# Reshaping a nanobody interface on a sponge kinase-like protein

Target, from the putative mitogen-activated protein kinase kinase kinase 7-like protein of Sycon ciliatum: MTRGVGTLRWKSPESVRGEHYNEKADIYSYGVVLWEIFTRQTPYGHLKRETDVEKAIENGHQLPIPPAMPYDYRHLVEACLRPKAANRPCFSDILHDLEVQQVNA

Starting nanobody (VHH): QVQLVESGGGLVQAGDSLRLSCAASGRSVSAFGMGWFRQALGKEREFVAVIEWDDGSTYYTDSVKGRFTISRDNAKNTVYLQMNSLKPEDTAVYYCARRGLFASRNYRSLKNYSYWGQGTQVTVSS

Predicted starting complex, target first:
């Protein structure tokens, strides 16, 4: 997996640290995209220098979750953005839960 | 896929204790809220207990408070329900469930759980 400069703000903490990449890193990036879709803001937009962004991600600084975010959406976003990869859901969890939600709707 | 398998049910006398286990396989459930529900013959499945993943907070339906304790052992990928001072009214099939990623805060609602076990029968005779 190539680490591109233009994707830094969507990278998982372990990816920024140069650690082994797996599906859980993509889950984190997915969570950042969900956050971005709701907030319509750039992740860590108050941080201008890339080195400051890297430090924030490495230190586990959380993207601010606005109070207006619906709880079910927030719950998914927060789960995807958990600092430890092992605590994040996998894509099959997300797909299964979407299918269950559609049946129940 | 995650599979949940309950065990520890059986026939006991009123006042006895039982410990139910819910063994999860396929993937870890340590990062998910986990719950117990029960369904008595001819009745709807109802909430019994839940344990949250992050701080370990627990919540119980009123009829079991002080008698039942939910716990988890993440190293064994297992959730437990310790049932003390059992009553005939506790007779039911007990189900383990994993909280869904799109779940609302209502931990009592069946719709907020996305994986379910097959159940284990608990029968409490007078």
């Amino acid at each position: 997996m190539t680490r591109g400069v233009g994707t830094l703000r969507w990278k998982s903490p372990e990816s920024v640290r140069g650690e082994h990449y797996n599906e859980k890193a993509d889950i984190y990036s997915y969570g950042v995209v969900l956050w971005e879709i709701f907030t319509r803001q750039t992740p860590y937009g108050h941080l201008k220098r890339e080195t400051d962004v890297e430090k924030a991600i490495e230190n586990g600084h959380q993207l601010p979750i606005p109070p207006a975010m619906p709880y079910d959406y927030r719950h998914l976003v927060e789960a995807c953005l958990r600092p430890k990869a092992a605590n994040r859901p996998c894509f099959s969890d997300i797909l299964h839960d979407l299918e269950v939600q559609q049946v129940n709707a | 896929q995650v599979q949940l398998v309950e065990s520890g049910g059986g026939l006991v006398q009123a006042g006895d204790s039982l410990r139910l286990s819910c063994a999860a396989s396929g993937r870890s459930v340590s990062a998910f809220g986990m719950g117990w529900f029960r369904q008595a013959l001819g009745k709807e499945r109802e909430f019994v207990a839940v344990i949250e993943w992050d701080d370990g907070s627990t919540y119980y339906t009123d009829s079991v408070k002080g008698r039942f304790t939910i716990s988890r052992d993440n190293a064994k990928n297992t959730v437990y329900l310790q049932m003390n001072s059992l009553k005939p009214e506790d007779t039911a099939v007990y189900y383990c469930a994993r909280r869904g990623l799109f779940a609302s805060r209502n931990y009592r609602s069946l719709k907020n759980y996305s994986y379910w076990g097959q159940g284990t029968q608990v029968t409490v005779s007078s």

The site was mostly helical. One stretch of the target supplied Tyr71, His75 and Leu76, and another ran from Ser92 to Gln101, setting the acidic Asp93 and Asp97 beside the hydrophobic Ile94 and Leu98. Between them in sequence lay Arg82, Asn87, Pro89 and Cys90. The nanobody met this surface with Arg27, Ala31 and Phe32 from CDR1, Trp53 from CDR2, and CDR3 residues from Arg98 to Tyr115. Numbering is sequential along each chain and follows no antibody scheme.

All structures and binding outcomes described here were computed rather than measured. Each mutant was built from, and compared with, the best design so far, called the parent.

## CDR3 and its neighbors along the helices

The R98L mutant was predicted to bind far more weakly than the starting design. The binder's Arg98 had formed salt bridges with the target's Asp93 and Asp97, and with leucine there the nanobody could not be placed reliably. A hydrocarbon side chain cannot compensate neighboring carboxylates, which suggested that this acidic patch needed a positive partner.

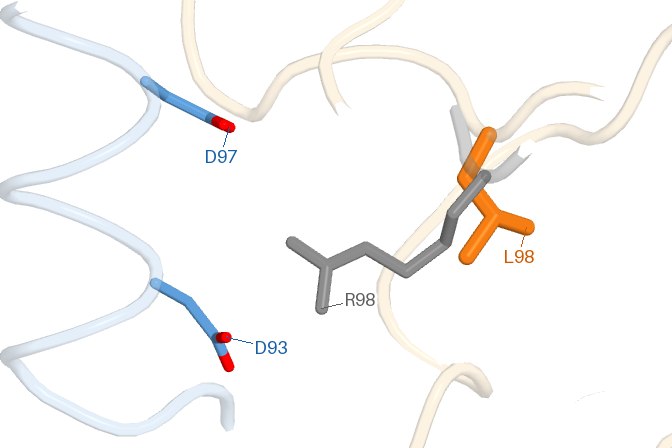
R98L beside the target's Asp93 and Asp97, with the old side chain in gray, the new one in orange and target residues in blue. Each close-up shows one of several predicted models, with close polar atoms joined by dashes; the discussion ignores those that don't recur across predictions.

R105S left predicted binding about the same, and the parent was kept. Serine rested against the target's Tyr71 as arginine had, so this contact seemed to require neither length nor positive charge.

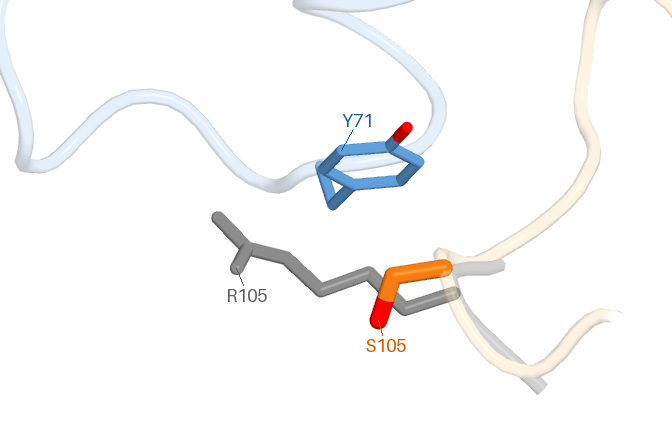
R105S next to Tyr71 of the target.

S114G+Y115V was a poorer predicted binder. The nanobody's Ser114 had hydrogen-bonded to the target's Asp97 and leaned on Val100, while its Tyr115 had lain against target His96. Glycine only grazed His96 and Val100, and valine scarcely reached His96. Losing either the serine hydroxyl or the aromatic ring could have been responsible.

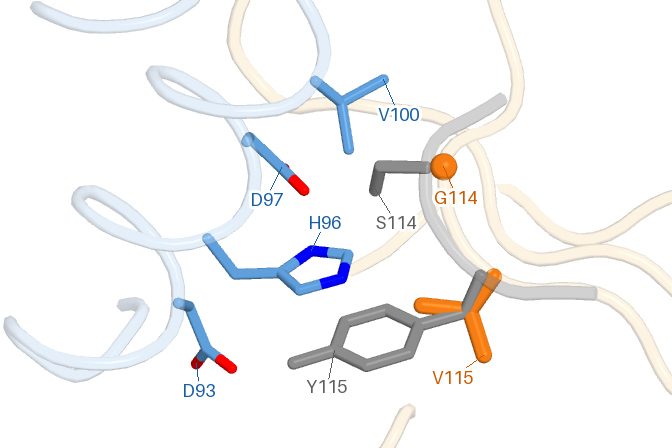
S114G+Y115V with the target's Asp93, His96, Asp97 and Val100.

The calculation neither favored nor disfavored F32Y+Y115R, which was not carried forward. Tyr32 kept phenylalanine's contact with the target's Asp93, added a hydrogen bond to it and packed against Pro89. Arg115 stayed against target His96 and also hydrogen-bonded to it. However, the binder's Arg98 lost its salt bridge to Asp93, and its Ser114 lost contact with Val100, so gains and losses may have canceled.

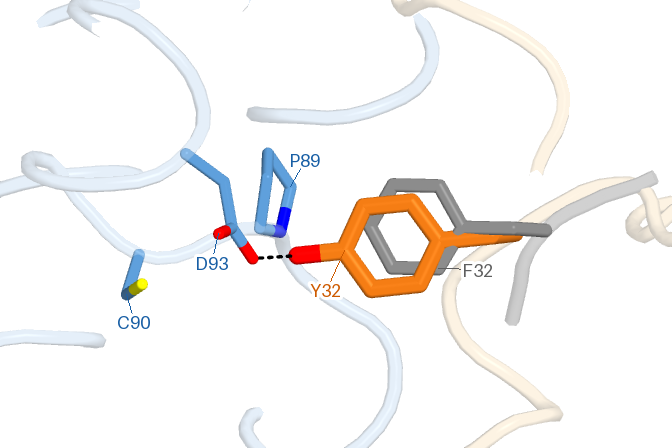
F32Y near the target's Pro89, Cys90 and Asp93.

L101G+S114N was expected to be a much weaker binder, and it yielded no dependable model of the complex. The binder's Leu101 had nestled among the target's Leu76, Pro89, Asp93, Ile94 and Asp97, its backbone hydrogen-bonding to His75 and Asp97. Glycine would remove that hydrophobic anchor and loosen the loop. This was a plausible cause, although replacing Ser114, another partner of Asp97, could also have contributed.

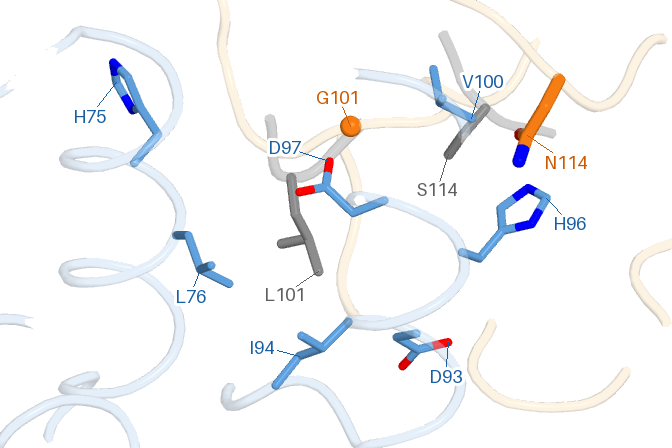
L101G+S114N among the target's His75, Leu76, Asp93, Ile94, His96, Asp97 and Val100.

W53F+S114R was strongly disfavored by the calculation, again without a trustworthy binding orientation. In the parent, Trp53 had covered the target's Arg82 and Asn87, and Ser114 had bonded to Asp97. Phenylalanine offers less surface than tryptophan, and arginine may have fitted poorly in place of serine despite its complementary charge. The two effects could not be separated.

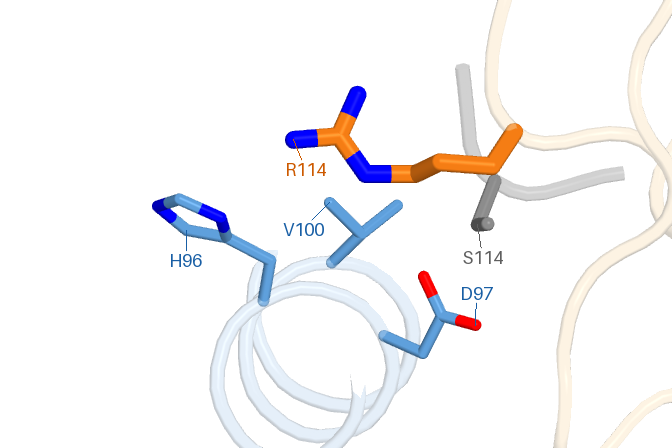
S114R with His96, Asp97 and Val100 of the target.

## CDR1 and the stretch from Arg82 to Asp93 of the target

R27N+S104D was predicted to bind more tightly and became the parent. Arg27 had packed against the target's Cys90 and formed a salt bridge with Asp93, whereas Asn27 hydrogen-bonded to both Ser92 and Asp93. Binder position 104 only brushed target Tyr71, as serine or as aspartate. A short amide can donate and accept hydrogen bonds while giving up less flexibility than arginine, which may have suited this polar spot. The visible change was at position 27, but neither substitution was tested alone.

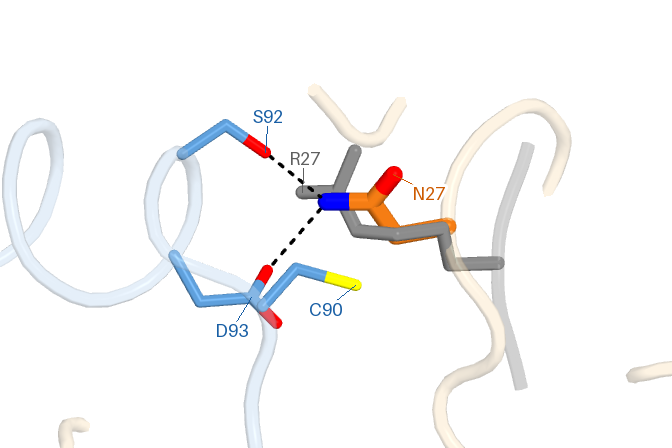
R27N beside the target's Cys90, Ser92 and Asp93.

A31E was a poorer predicted binder than this new parent. Glutamate preserved alanine's backbone hydrogen bond to the target's Arg82 and its contact with Asn87, and it added packing and a salt bridge with Arg82. Yet the interface shifted. The binder's Trp53 picked up target Tyr71, His75 and Glu78, while Asn27 lost its bonds to Ser92 and Asp93, and Phe32 drew away from Pro89. The new charge pair apparently did not repay the disturbance to CDR1.

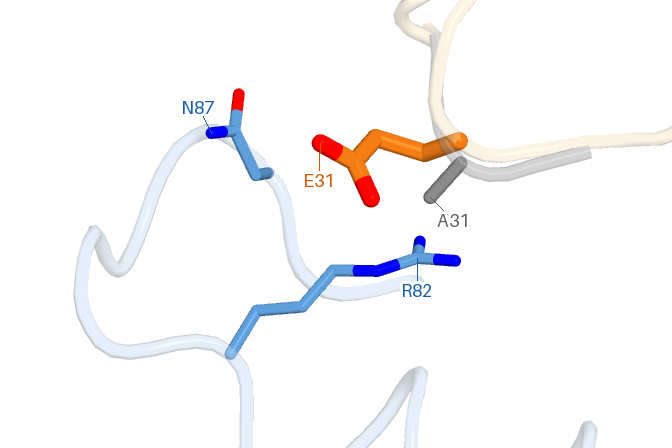
A31E with the target's Arg82 and Asn87, the old binder overlaid on the new pose.

R105G+S114Y was expected to bind about as well as the parent, which stayed in place. Gly105 gave up most of the contact with the target's Tyr71 but removed a positive charge near Arg74. Tyr114 exchanged serine's hydrogen bonds to target His96 and Asp97 for one to Gln101, and lay across Asp97 and Val100. Elsewhere, the binder's Ser30 and Ala103 gained hydrogen bonds, while Asn27 lost its own and Leu101 lost the one to target His75. These trades appeared to balance.

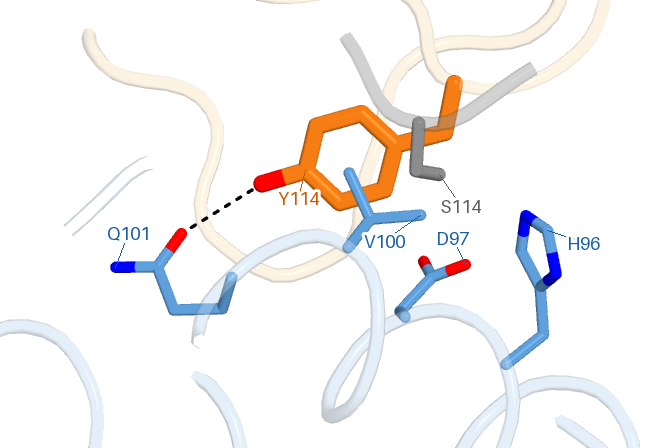
S114Y with the target's His96, Asp97, Val100 and Gln101.

## The middle of CDR3

The calculation favored G100S+A103S, and both serines were carried forward. Position 100 still only skimmed the target's His75 and Asp97, and position 103 remained at the fringe of Tyr71 and His75, now also approaching Asp72. The binder's Ser114 gained packing against Asp97. These small changes did not clearly explain the result, though the serines may have steadied the loop.

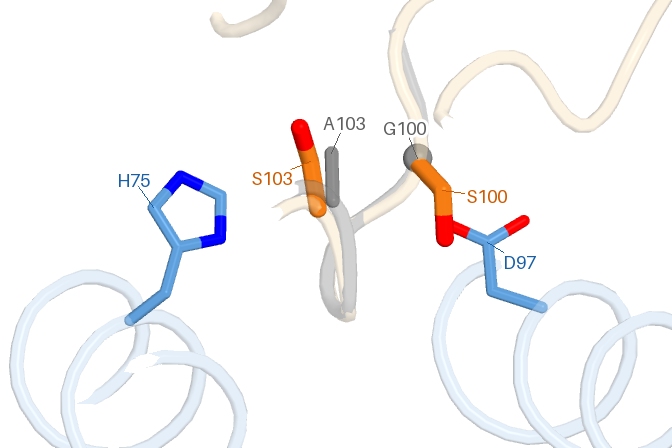
G100S+A103S near His75 and Asp97 of the target.

F102I was expected to be a stronger binder and became the next parent. Both side chains packed against the target's Asp97, Leu98 and Gln101, but isoleucine touched Asp72 where phenylalanine had touched Leu76. The neighboring binder residue, Leu101, gained a hydrogen bond between its own backbone and that of Leu76. A smaller, branched hydrophobic group may have let the loop settle closer to the helix.

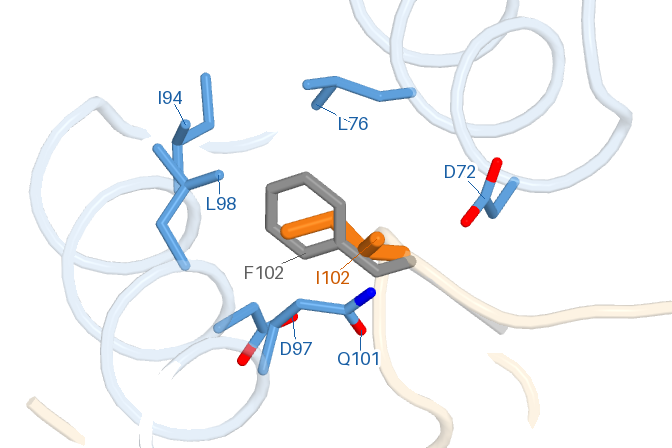
F102I among the target's Asp72, Leu76, Ile94, Asp97, Leu98 and Gln101.

## Across CDR1 and CDR3

With A31H, the nanobody was predicted to bind more weakly. Histidine retained alanine's contacts with the target's Arg82 and Asn87, and added hydrogen bonds to Asn87 and the Ala86 backbone. Meanwhile, the binder's Asn27 lost its bond to Ser92, and its Arg98 lost the salt bridge to Asp97. As with glutamate, a larger residue here seemed to gain local contacts at the expense of others.

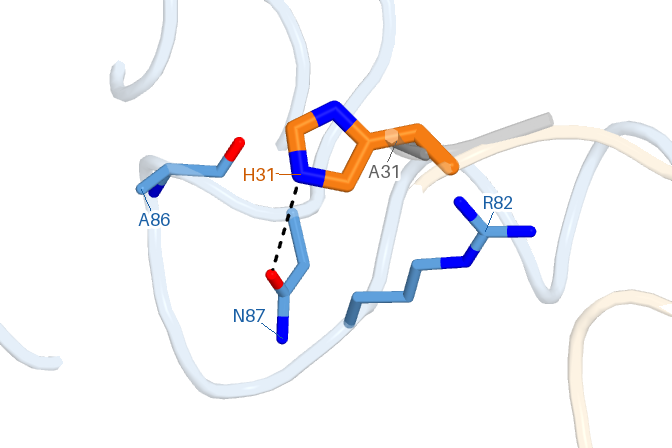
A31H beside the target's Arg82, Ala86 and Asn87.

I102P was a far poorer predicted binder. Proline kept contact with the target's Asp72, Leu98 and Gln101, traded Asp97 for Leu76, and made a backbone hydrogen bond to Gln101. Its CDR3 neighbors also gained contacts, but the binder's Ala31 and Trp53 came off Asn87, and Asn27 lost its bond to Ser92. Local contacts did not account for so large a decline. Proline restricts the backbone and may have forced a loop shape that suited the other CDRs poorly.

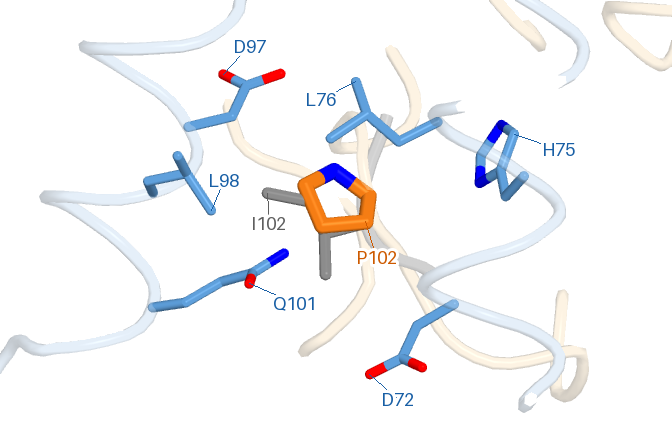
I102P with the target's Asp72, His75, Leu76, Asp97, Leu98 and Gln101.

N27V+S100P was heavily disfavored, and the calculation found no convincing placement for it. Valine's side chain could not reproduce the hydrogen bonds from Asn27 to the target's Ser92 and Asp93. Ser100 had hardly touched the target, but proline there could have distorted the backbone just before the binder's Leu101. Either explanation, or both, could apply.

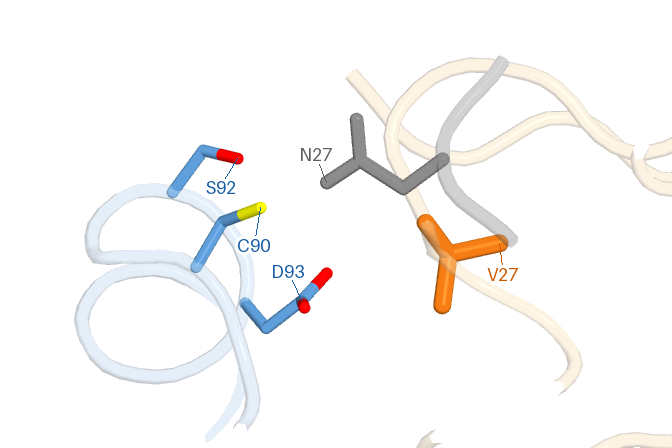
N27V near Cys90, Ser92 and Asp93 of the target.

A31L+S114L was predicted to bind much more weakly. Leu31 made the same contacts as alanine with the target's Arg82 and Asn87. Leu114 still packed against target Asp97 and Val100, but serine's hydrogen bonds to His96 and Asp97 were gone. Although the binder's Ser100 gained a bond to Gln101, its Asn27 let go of Ser92 and Asp93, and its Arg98 lost the Asp93 salt bridge. The added hydrophobic bulk seemed to upset the polar network.

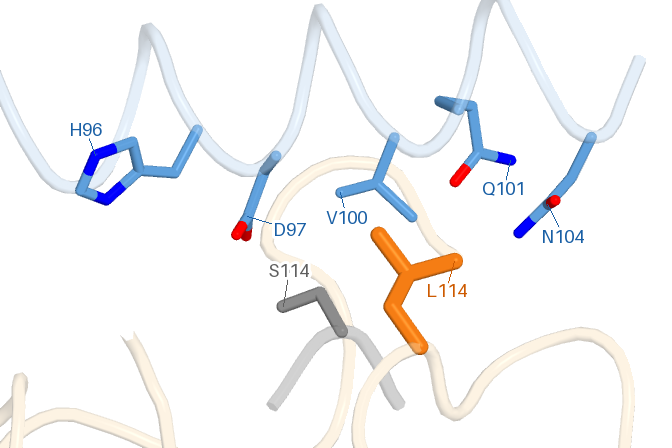
S114L with the target's His96, Asp97, Val100, Gln101 and Asn104.

G33S+D104S made no appreciable difference to predicted binding and was not adopted. Binder position 33 had no consistent target contact before or after, and position 104 stayed in glancing contact with target Tyr71. Since the original Ser104 returned at no evident cost, Asn27 was the likelier source of the earlier gain from R27N+S104D.

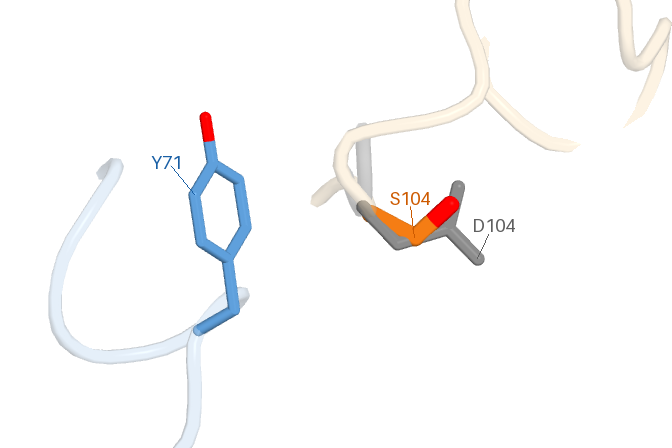
D104S next to the target's Tyr71.

R105E+S114A was expected to be a weaker binder. Glu105 remained against the target's Tyr71 and removed the like-charge pairing with Arg74, but Ala114 lost serine's hydrogen bonds and barely reached His96, Asp97 and Val100. The center also rearranged, with target Leu76 contacting the binder's Ile102 instead of Leu101, and Asn27 lost its bond to Ser92. Given the earlier tolerance of serine at position 105, the missing hydroxyl at 114 was the more likely cause, though it was not isolated.

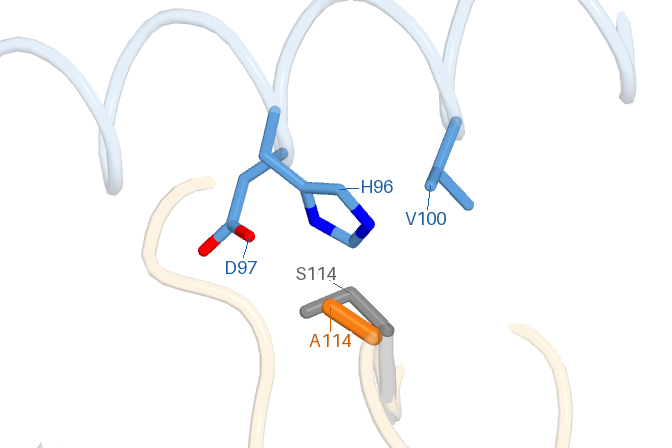
S114A beside the target's His96, Asp97 and Val100.

The calculation strongly disfavored F32S+S100T. Phe32 had rested on the target's Asp93, whereas Ser32 made no lasting contact. Thr100 packed against target Asp97, which serine had only grazed. The binder's Asp54 gained a salt bridge to Arg82 but also came near the like-charged Glu78, while Asn27 lost its hydrogen bonds and Ala31 left Asn87. Removing the aromatic ring may have unseated CDR1, although a push from threonine could not be excluded.

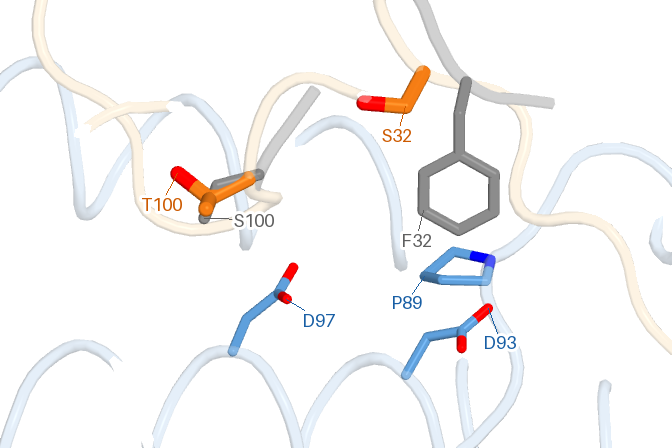
F32S+S100T with the target's Pro89, Asp93 and Asp97.

## The interface as a whole

The best design carried R27N+G100S+F102I+A103S+S104D. It was predicted to bind far more tightly than the starting nanobody, and its interface was modelled with confidence.

Final sequence: QVQLVESGGGLVQAGDSLRLSCAASGNSVSAFGMGWFRQALGKEREFVAVIEWDDGSTYYTDSVKGRFTISRDNAKNTVYLQMNSLKPEDTAVYYCARRSLISDRNYRSLKNYSYWGQGTQVTVSS

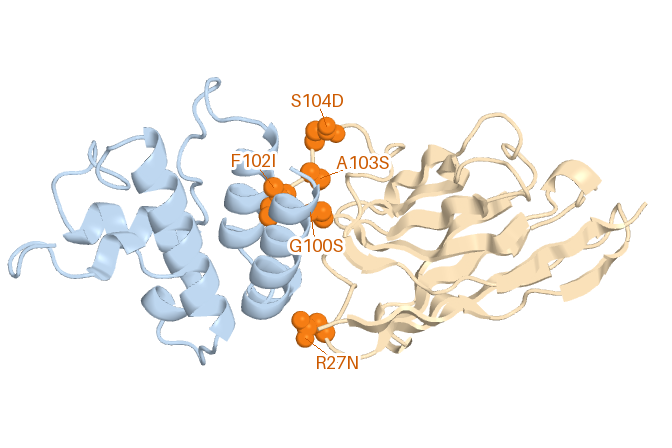
The whole final complex, with the target in pale blue, the binder in pale orange and side chains that differ from the start as orange spheres.

The predictions favored a binder centered on CDR3, with a positive Arg98 facing the target's Asp93 and Asp97, Leu101 filling the hydrophobic patch around Leu76, Pro89 and Ile94, and isoleucine in preference to phenylalanine at 102. Serines at binder positions 100 and 103 were favored as a pair.

Around that center, the favored binder had a short, polar asparagine at 27, a small alanine at 31 and an aromatic ring at 32, with Trp53 retained against the target's Arg82 and Asn87. Position 114 fared best with a hydroxyl able to bond to the helix, either serine or, in one paired mutant, tyrosine. Position 115 appeared to need enough reach to meet target His96, while binder positions 104 and 105 were more permissive.

The predictions argued against removing the charge at 98, enlarging residue 31 or placing proline at 102. Paired substitutions also cast doubt on proline at 100, glycine at 101 and nonpolar residues at 114. New local contacts were generally not favored when they came at the cost of the existing bonds to the target's Ser92, Asp93 and Asp97.